A tyrosine on a helix is the only aromatic residue at the site studied here, which also takes in a neighboring strand and adjoining loops. The target is 1-(5-phosphoribosyl)-5-((5-phosphoribosylamino)methylideneamino)imidazole-4-carboxamide isomerase from Cyanophyceae, possibly just one domain of it, and the binder is a 76-residue minibinder. All structures here are computed, so every effect on binding is a prediction rather than a measurement.

Target sequence: MNIIPAIDILGGRCVRLYQGDYERTEVFNDNPVDVAKRWVEEGATKLHLVDLDGAKAGQPVNQKTIEAIVKAVDVPVQVGGGLRNYSAVASVLALGVQQAILGRTTS

Starting binder: SNYNRPISVYRSKDGKYLAYIDEYDYLVVEKMDGTLVRVIKGPKDATLDLDDYDKLVVYDANGVVVATYTFEELIQ

Modelled complex:
């Protein structure tokens, strides 16, 4: 059973949120590109990236890190977090991301 | 408001097009600049995936495949 590894990005680093709590985070690697390469070496055929700063701010934040990951791996990458309109979606897709997850608010 | 669910937007391999299922269950294909290319009504609560061969796969609410398309088919 292949699963899609998730890489949560906060402040340009890989983190783990405890039960979705931004105030309870653990940084487990300073370099998301290295984490992405490791997952692909271990057999991942797709990667899921979460721009946690973007989700909090309501706009993309970690696009340099996302672009670096996309350029470093040869598997499809999907991205969510802070993509609230199609302009933001298009900018992320232009980095070479295969799938962007548009999240709307009611206001 | 009516729909607050995430929408997955998929990029064509050549980077010229995007595709998604909107909140009204329409499969929509646009150029990257937002120019509308194609609209197809999908089943209620449809979802969309992009497979390893650059094919768009439409699923119904029960996860059953109801249609597949290539971007080339949709942009003609």
């Amino acid at each position: 059973m292949n699963i899609i590894p998730a890489i949560d990005i906060l402040g340009g680093r890989c983190v783990r949120l405890y039960q979705g709590d931004y105030e309870r985070t653990e940084v487990f690697n300073d370099n998301p590109v290295d984490v992405a390469k490791r997952w692909v070496e271990e057999g991942a055929t797709k990667l899921h990236l979460v721009d946690l700063d973007g989700a909090k701010a309501g706009q993309p934040v970690n696009q340099k890190t996302i672009e670096a990951i996309v350029k470093a791996v040869d598997v499809p990458v999907q991205v969510g977090g802070g993509l609230r309109n199609y302009s933001a979606v298009a900018s992320v897709l232009a980095l070479g991301v295969q799938q962007a997850i548009l999240g709307r608010t009611t206001s | 408001s009516n729909y607050n669910r995430p929408i997955s937007v998929y990029r064509s391999k050549d980077g010229k097009y995007l595709a998604y299922i909107d909140e009204y269950d329409y499969l929509v294909v646009e150029k990257m600049d937002g120019t509308l290319v194609r609209v197809i009504k999908g089943p209620k609560d449809a979802t969309l995936d992009l497979d390893d061969y650059d094919k768009l796969v439409v699923y119904d609410a029960n996860g059953v495949v109801v249609a597949t398309y290539t971007f080339e088919e949709l942009i003609q």

Each mutant is built on the best design so far, called the baseline, and compared with it. Swaps are always in the binder. The first baseline is the starting design, which has no reliable modeled placement on the target.

## Mutant 1: position 18

We begin with leucine 18 to tyrosine, and the variant is predicted to bind far more strongly than the baseline. The binder now has a defined placement, with Tyr18, on its second strand, resting against the target's helical Leu93. A broad ring plausibly covers this hydrophobic side chain better than leucine can. The swap is carried forward.

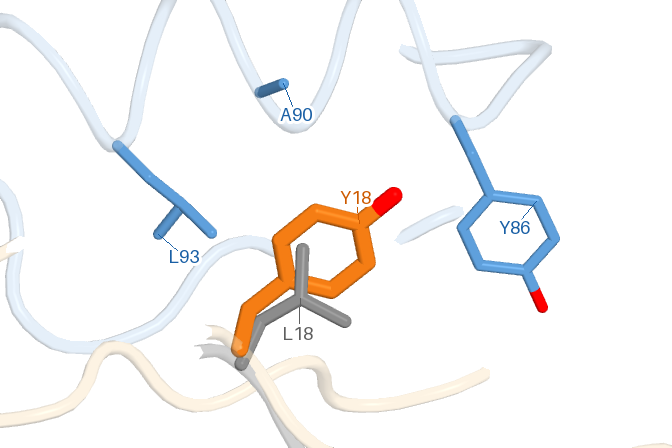
Leucine 18 to tyrosine, with the old side chain in gray, the new one in orange, and the target's Tyr86, Ala90 and Leu93 in blue. Here and below, any dashes link polar atoms that lie close in one sampled model; the text counts only contacts that most of the models share.

## Mutant 2: positions 3, 10, 54 and 55

The bottom line on tyrosine 3 to histidine, tyrosine 10 to phenylalanine, aspartate 54 to tyrosine and lysine 55 to arginine is improved predicted binding. Phe10, on the first strand, lies against the target's Gln99 as tyrosine did, so that contact needs no hydroxyl. Tyr54 reaches the target's Gln98, where aspartate made no lasting contact. His3 newly grazes the target's Arg104, while position 55 stays uninvolved. The added contacts may explain the gain, but no swap is tested alone. All four are kept.

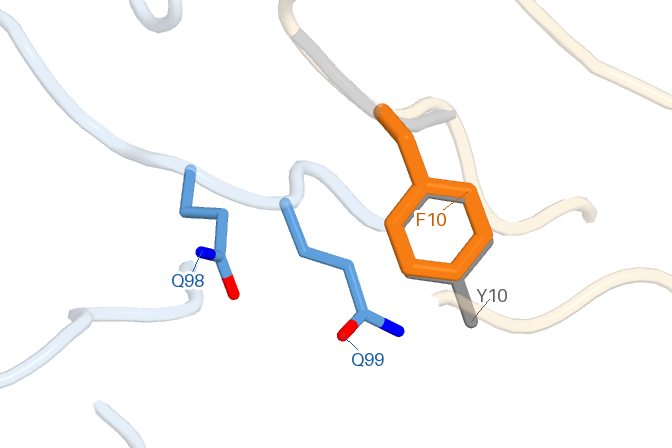
Tyrosine 10 to phenylalanine, beside the target's Gln98 and Gln99.

## Mutant 3: positions 7 and 23

With isoleucine 7 to proline and glutamate 23 to alanine, computed binding trails the baseline by a wide margin. No dependable complex emerges. In the baseline, Ile7 packs against the target's Leu102 and hydrogen-bonds to it backbone to backbone, whereas Glu23 only brushes the target's Arg104. Proline lacks an amide hydrogen and fits strands poorly, making it the likelier cause.

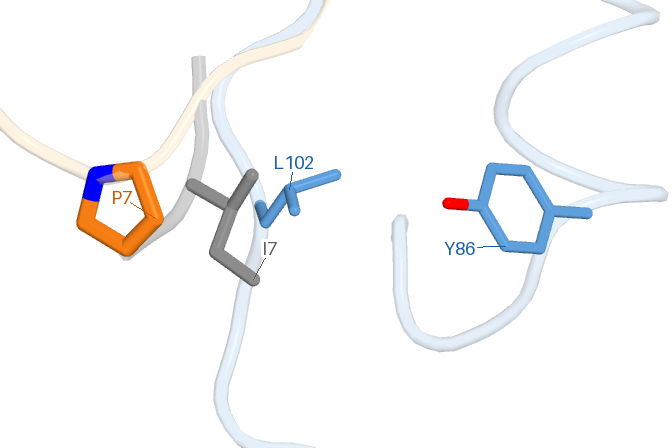
Isoleucine 7 to proline, with the target's Tyr86 and Leu102.

## Mutant 4: positions 10 and 11

Changing phenylalanine 10 to asparagine and arginine 11 to tyrosine gives a variant expected to bind far less strongly. Its placement is again uncertain. The swaps remove both the ring against the target's Gln99 and a well-connected arginine. Arg11 hydrogen-bonds to the backbone of the target's Leu93, lies along Leu93, Gly96 and Gln98, and pairs its own backbone with Gln98. Either loss could be responsible.

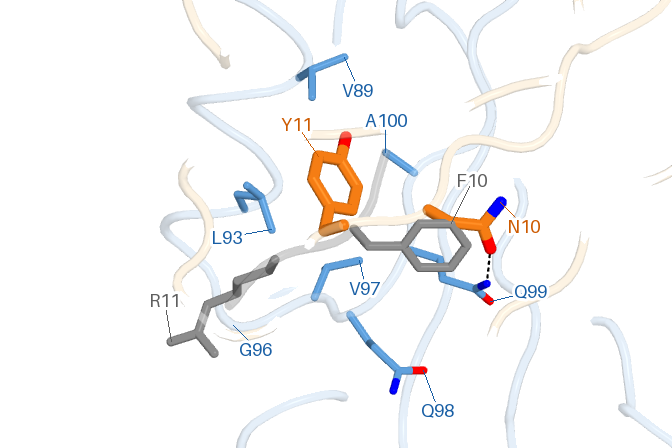
Arginine 11 to tyrosine and phenylalanine 10 to asparagine, with target residues including Leu93, Gly96, Gln98 and Gln99.

## Mutant 5: positions 6 and 11

For proline 6 to glutamate with arginine 11 to glutamine, the prediction is much poorer binding. Gln11 preserves the hydrogen bonds to the target's Leu93 and Gln98 but no longer packs on Gly96 or Gln98. Glu6 leans on the target's Ile101, where the loop proline lightly touched Ile101 and Leu102. Arginine's reach may matter beyond its hydrogen bonding, though losing proline's stiffness could also cost something.

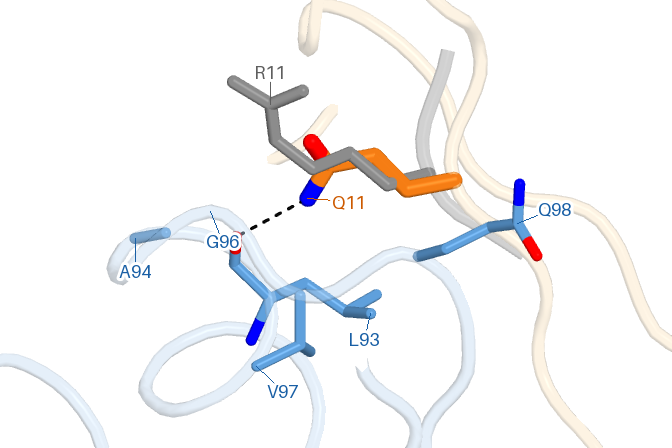
Arginine 11 to glutamine, near the target's Leu93, Gly96 and Gln98.

## Mutant 6: position 61

Predicted binding by the alanine 61 to glycine variant resembles that of the baseline. Neither residue makes a lasting contact with the target from this loop, so the methyl group appears dispensable. The baseline stays as it is.

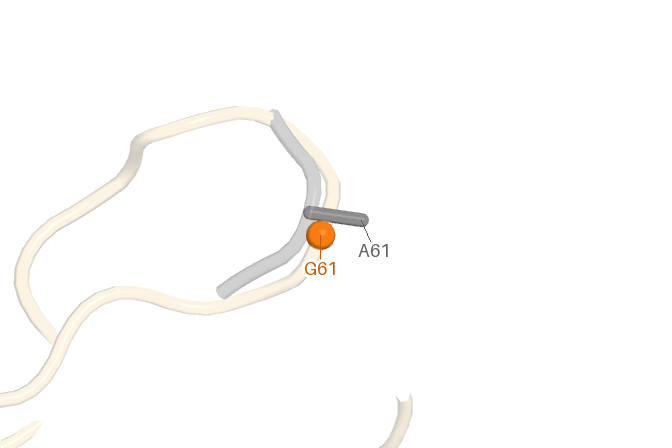
Alanine 61 to glycine, with no target residue close enough to draw.

## Mutant 7: positions 8 and 18

The variant carrying serine 8 to leucine and tyrosine 18 to glutamine is modeled as binding far less strongly. It has no trustworthy placement. Ser8 both touches and hydrogen-bonds to the target's Gln99, and a leucine side chain cannot supply such a bond. Glutamine, meanwhile, offers the target's Leu93 a polar group in place of a ring. Both swaps look like chemical mismatches, and their effects cannot be separated.

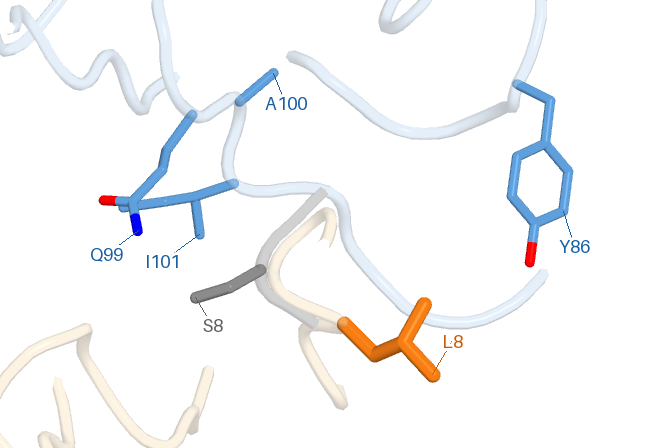
Serine 8 to leucine, with the target's Tyr86, Gln99, Ala100 and Ile101.

## Mutant 8: positions 14 and 30

The verdict on aspartate 14 to serine and glutamate 30 to lysine is improved binding, as computed. Neither position steadily touches the target before or after, and the binder's Tyr54 actually loses its packing on the target's Gln98. The contacts therefore do not explain the gain. The pair makes the binder's net charge more positive, which might matter indirectly. Both swaps join the baseline.

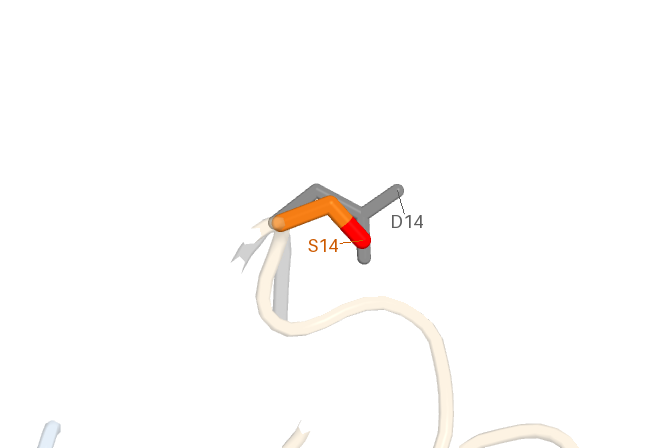
Aspartate 14 to serine, with no target residue near enough to show.

## Mutant 9: positions 11 and 32

With arginine 11 to lysine and methionine 32 to phenylalanine, expected binding falls far short of the baseline. Lys11 keeps the charge and the hydrogen bonds, even adding one to the backbone of the target's Val97, yet gives up packing on Gly96 and Gln98. Phe32, in a loop, meets the same target residues as methionine: Ala90, Leu93 and Ala94. Arginine's flat guanidinium group may be what is missed, although a rigid ring at 32 could also fit less well.

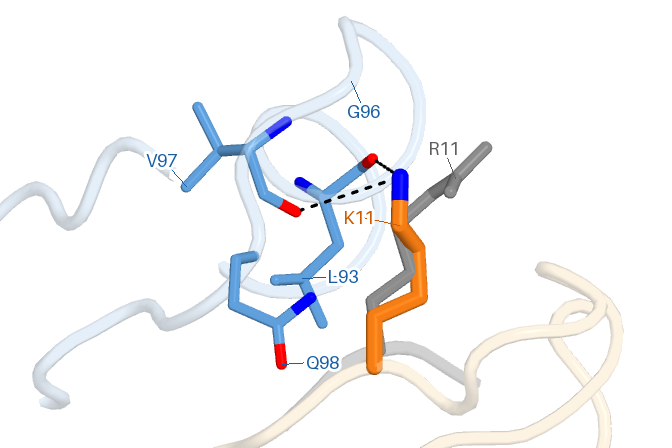
Arginine 11 to lysine, with the target's Leu93, Gly96, Val97 and Gln98.

## Mutant 10: positions 6, 11, 20 and 50

Here the swaps are proline 6 to glutamine, arginine 11 to isoleucine, tyrosine 20 to tryptophan and leucine 50 to tyrosine, and the variant is predicted to bind far less strongly. Ile11 still touches the target's Leu93 and Gln98, but loses Gly96 and the hydrogen bond to Leu93. Trp20 no longer holds the target's Tyr86 as Tyr20 did. Tyr50 stays on the target's Gln98, Gln6 settles on its Ile101, and the binder's Arg5 gains a backbone bond to its Arg104. The losses at 11 and 20 plausibly outweigh these additions.

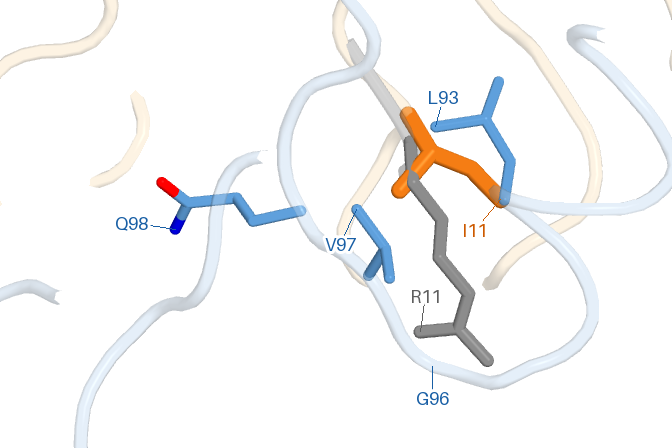
Arginine 11 to isoleucine, with the target's Leu93, Gly96, Val97 and Gln98.

## Mutant 11: positions 5 and 39

The bottom line on arginine 5 to lysine and valine 39 to lysine is better predicted binding. Position 5, in a loop, and position 39, on the fourth strand, make no persistent target contact in either form, so the contacts offer no explanation. Net charge again becomes more positive, though that may be coincidence. Both swaps are carried forward.

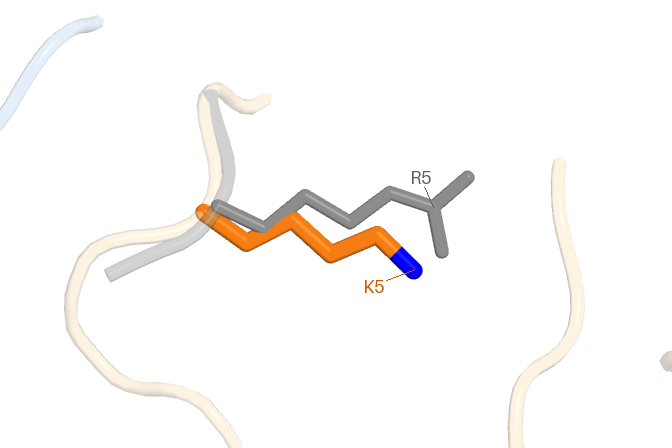
Arginine 5 to lysine, with no target residue within drawing range.

## Mutant 12: positions 18 and 32

Modeled binding by the variant with tyrosine 18 to leucine and methionine 32 to leucine trails the baseline. Leu18 still meets the target's Leu93, so tyrosine is not essential for placement in this background. Leu32 retains the target's Ala94 but lets go of Ala90 and Leu93. Elsewhere, the binder's Val9 slips off the target's Tyr86, while Tyr54 regains packing on Gln98. Thinner coverage of the helix is a reasonable reading.

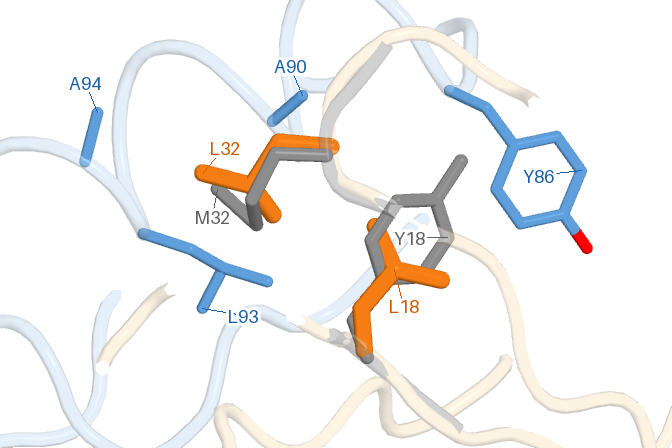
Methionine 32 to leucine and tyrosine 18 to leucine, against the target's Tyr86, Ala90, Leu93 and Ala94.

## Mutant 13: positions 4, 7, 10 and 18

Combining asparagine 4 to leucine, isoleucine 7 to leucine, phenylalanine 10 to methionine and tyrosine 18 to tryptophan yields a variant expected to bind far less strongly. No credible placement remains. Asn4 only skims the target's Arg104 in the baseline, but the other three pack on its Leu102, Gln99 and Leu93, respectively. The replacements there are all hydrophobic, suggesting that shape matters too, though no single swap can be blamed.

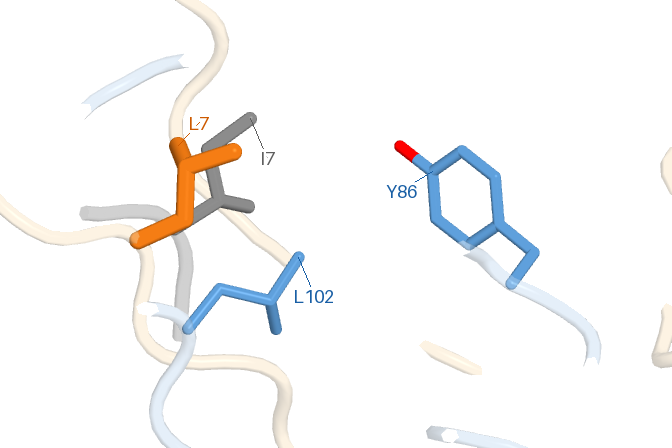
Isoleucine 7 to leucine, with the target's Tyr86 and Leu102.

## Mutant 14: positions 9 and 32

For valine 9 to tyrosine with methionine 32 to glutamine, the computed result is much poorer binding. Tyr9 keeps valine's packing on the target's Tyr86 and Val89 and its backbone bond to Ala100, and also reaches Leu102. Gln32 trades methionine's hydrophobic contacts for a backbone hydrogen bond to Tyr86. The binder's Tyr18 gains contact with Tyr86, but Tyr20 loses it and Ile7 stops packing on Leu102. The new ring may crowd its neighbors, while glutamine leaves the helix less covered.

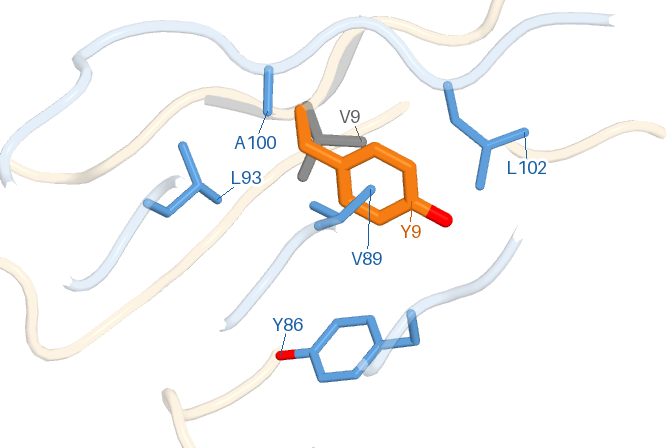
Valine 9 to tyrosine, among the target's Tyr86, Val89, Leu93, Ala100 and Leu102.

## Mutant 15: position 7

Predicted binding by the isoleucine 7 to phenylalanine variant lags far behind the baseline. Phe7 retains the packing and backbone bond with the target's Leu102 and adds contact with Tyr86, so no lost contact accounts for the drop. This swap stands alone, and the poor outcomes with proline and leucine are consistent with it. Isoleucine's compact, beta-branched shape, which favors strands, may be what suits this spot.

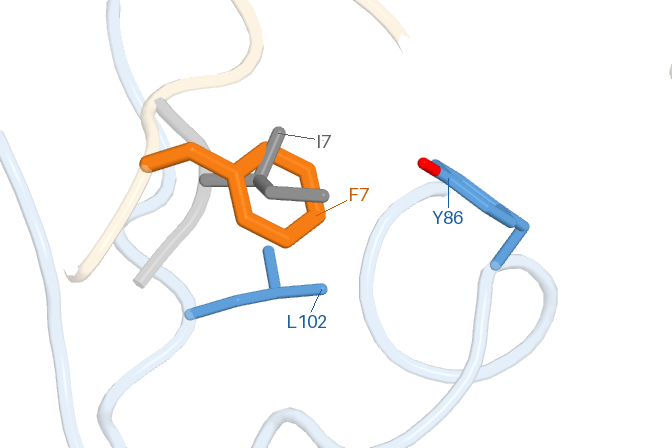
Isoleucine 7 to phenylalanine, with the target's Tyr86 and Leu102.

## Mutant 16: positions 7 and 54

With isoleucine 7 to tyrosine and tyrosine 54 to glutamine, the variant is modeled as binding far less strongly. Tyr7 keeps both interactions with the target's Leu102. Tyr54 hydrogen-bonds to the target's Gln98 in the current baseline, whereas Gln54 hardly reaches it. The binder's Val9 also leaves the target's Tyr86, and Met32 leaves Ala90. The result echoes the previous ring at 7, though the lost hydrogen bond may contribute.

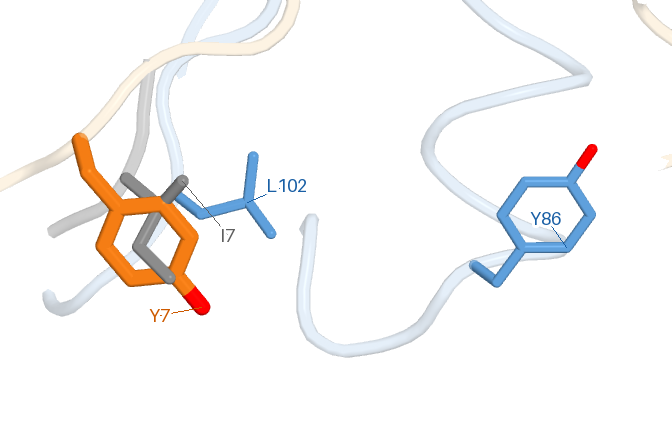
Isoleucine 7 to tyrosine, with the target's Tyr86 and Leu102.

## Mutant 17: positions 10 and 50

The verdict on phenylalanine 10 to methionine and leucine 50 to alanine is much poorer predicted binding. Met10 still lies against the target's Gln99, but Ala50 only grazes its Lys46 and Gln98, where leucine packed on Gln98. The binder's Tyr54 gains packing on Gln98, while Ser8 loses packing on Gln99 and Val9 on Tyr86. Slimmer side chains probably support the two target glutamines less well.

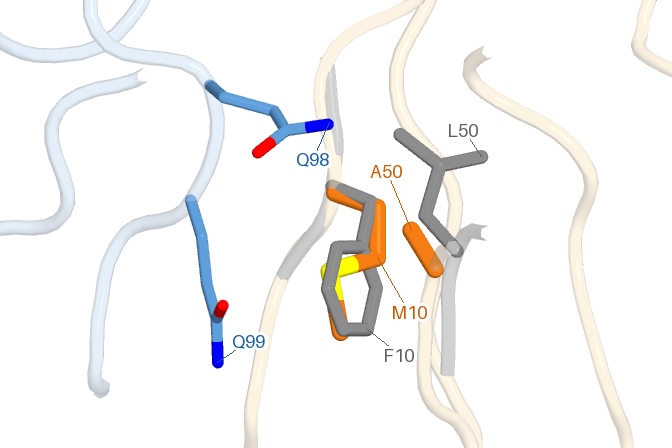
Phenylalanine 10 to methionine and leucine 50 to alanine, with the target's Gln98 and Gln99.

## What this target wants

The best design is mutant 11, which combines the swaps of mutants 1, 2, 8 and 11. It has a confidently modeled interface and is predicted to bind far better than the start.

Final binder: SNHNKPISVFRSKSGKYYAYIDEYDYLVVKKMDGTLVRKIKGPKDATLDLDDYYRLVVYDANGVVVATYTFEELIQ

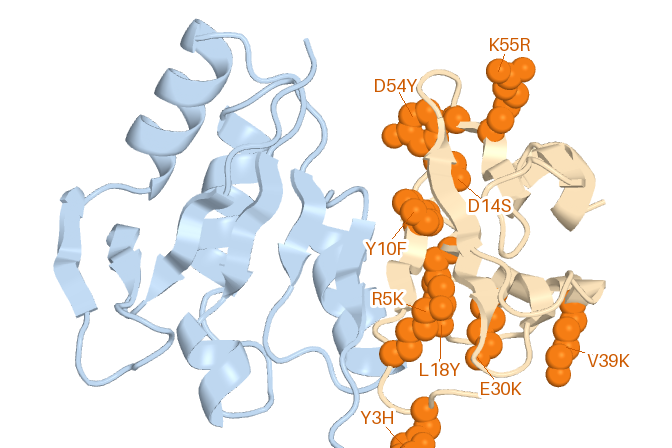
The whole final complex, with the target in pale blue, the binder in pale orange, and side chains that differ from the start as orange spheres.

The predictions favor a binder strand that pairs with the target's backbone, joining Ile7 to Leu102, Val9 to Ala100 and Arg11 to Gln98. Along it they favor compact, beta-branched residues at 7 and 9, a small polar residue at 8 and a ring at 10 for the target's Gln99, and arginine at 11 to bond with Leu93 while lying over Gly96 and Gln98.

Against the target's helix, they favor tyrosine at 18 on Leu93, tyrosine at 20 on Tyr86, and a long, flexible methionine at 32 across Ala90, Leu93 and Ala94. Leu50 and Tyr54 supply packing and a hydrogen bond for the target's Gln98.

The models argue against proline at 7, rings at 7 or 9, polar amides at 18 or 32, a very small residue at 50, and replacing Arg11, even with lysine. Only Tyr18 and the cost of Phe7 are established by single swaps; the other preferences are inferred from combinations. Throughout, an added contact is no guarantee of better predicted binding, and swaps away from the interface can still help.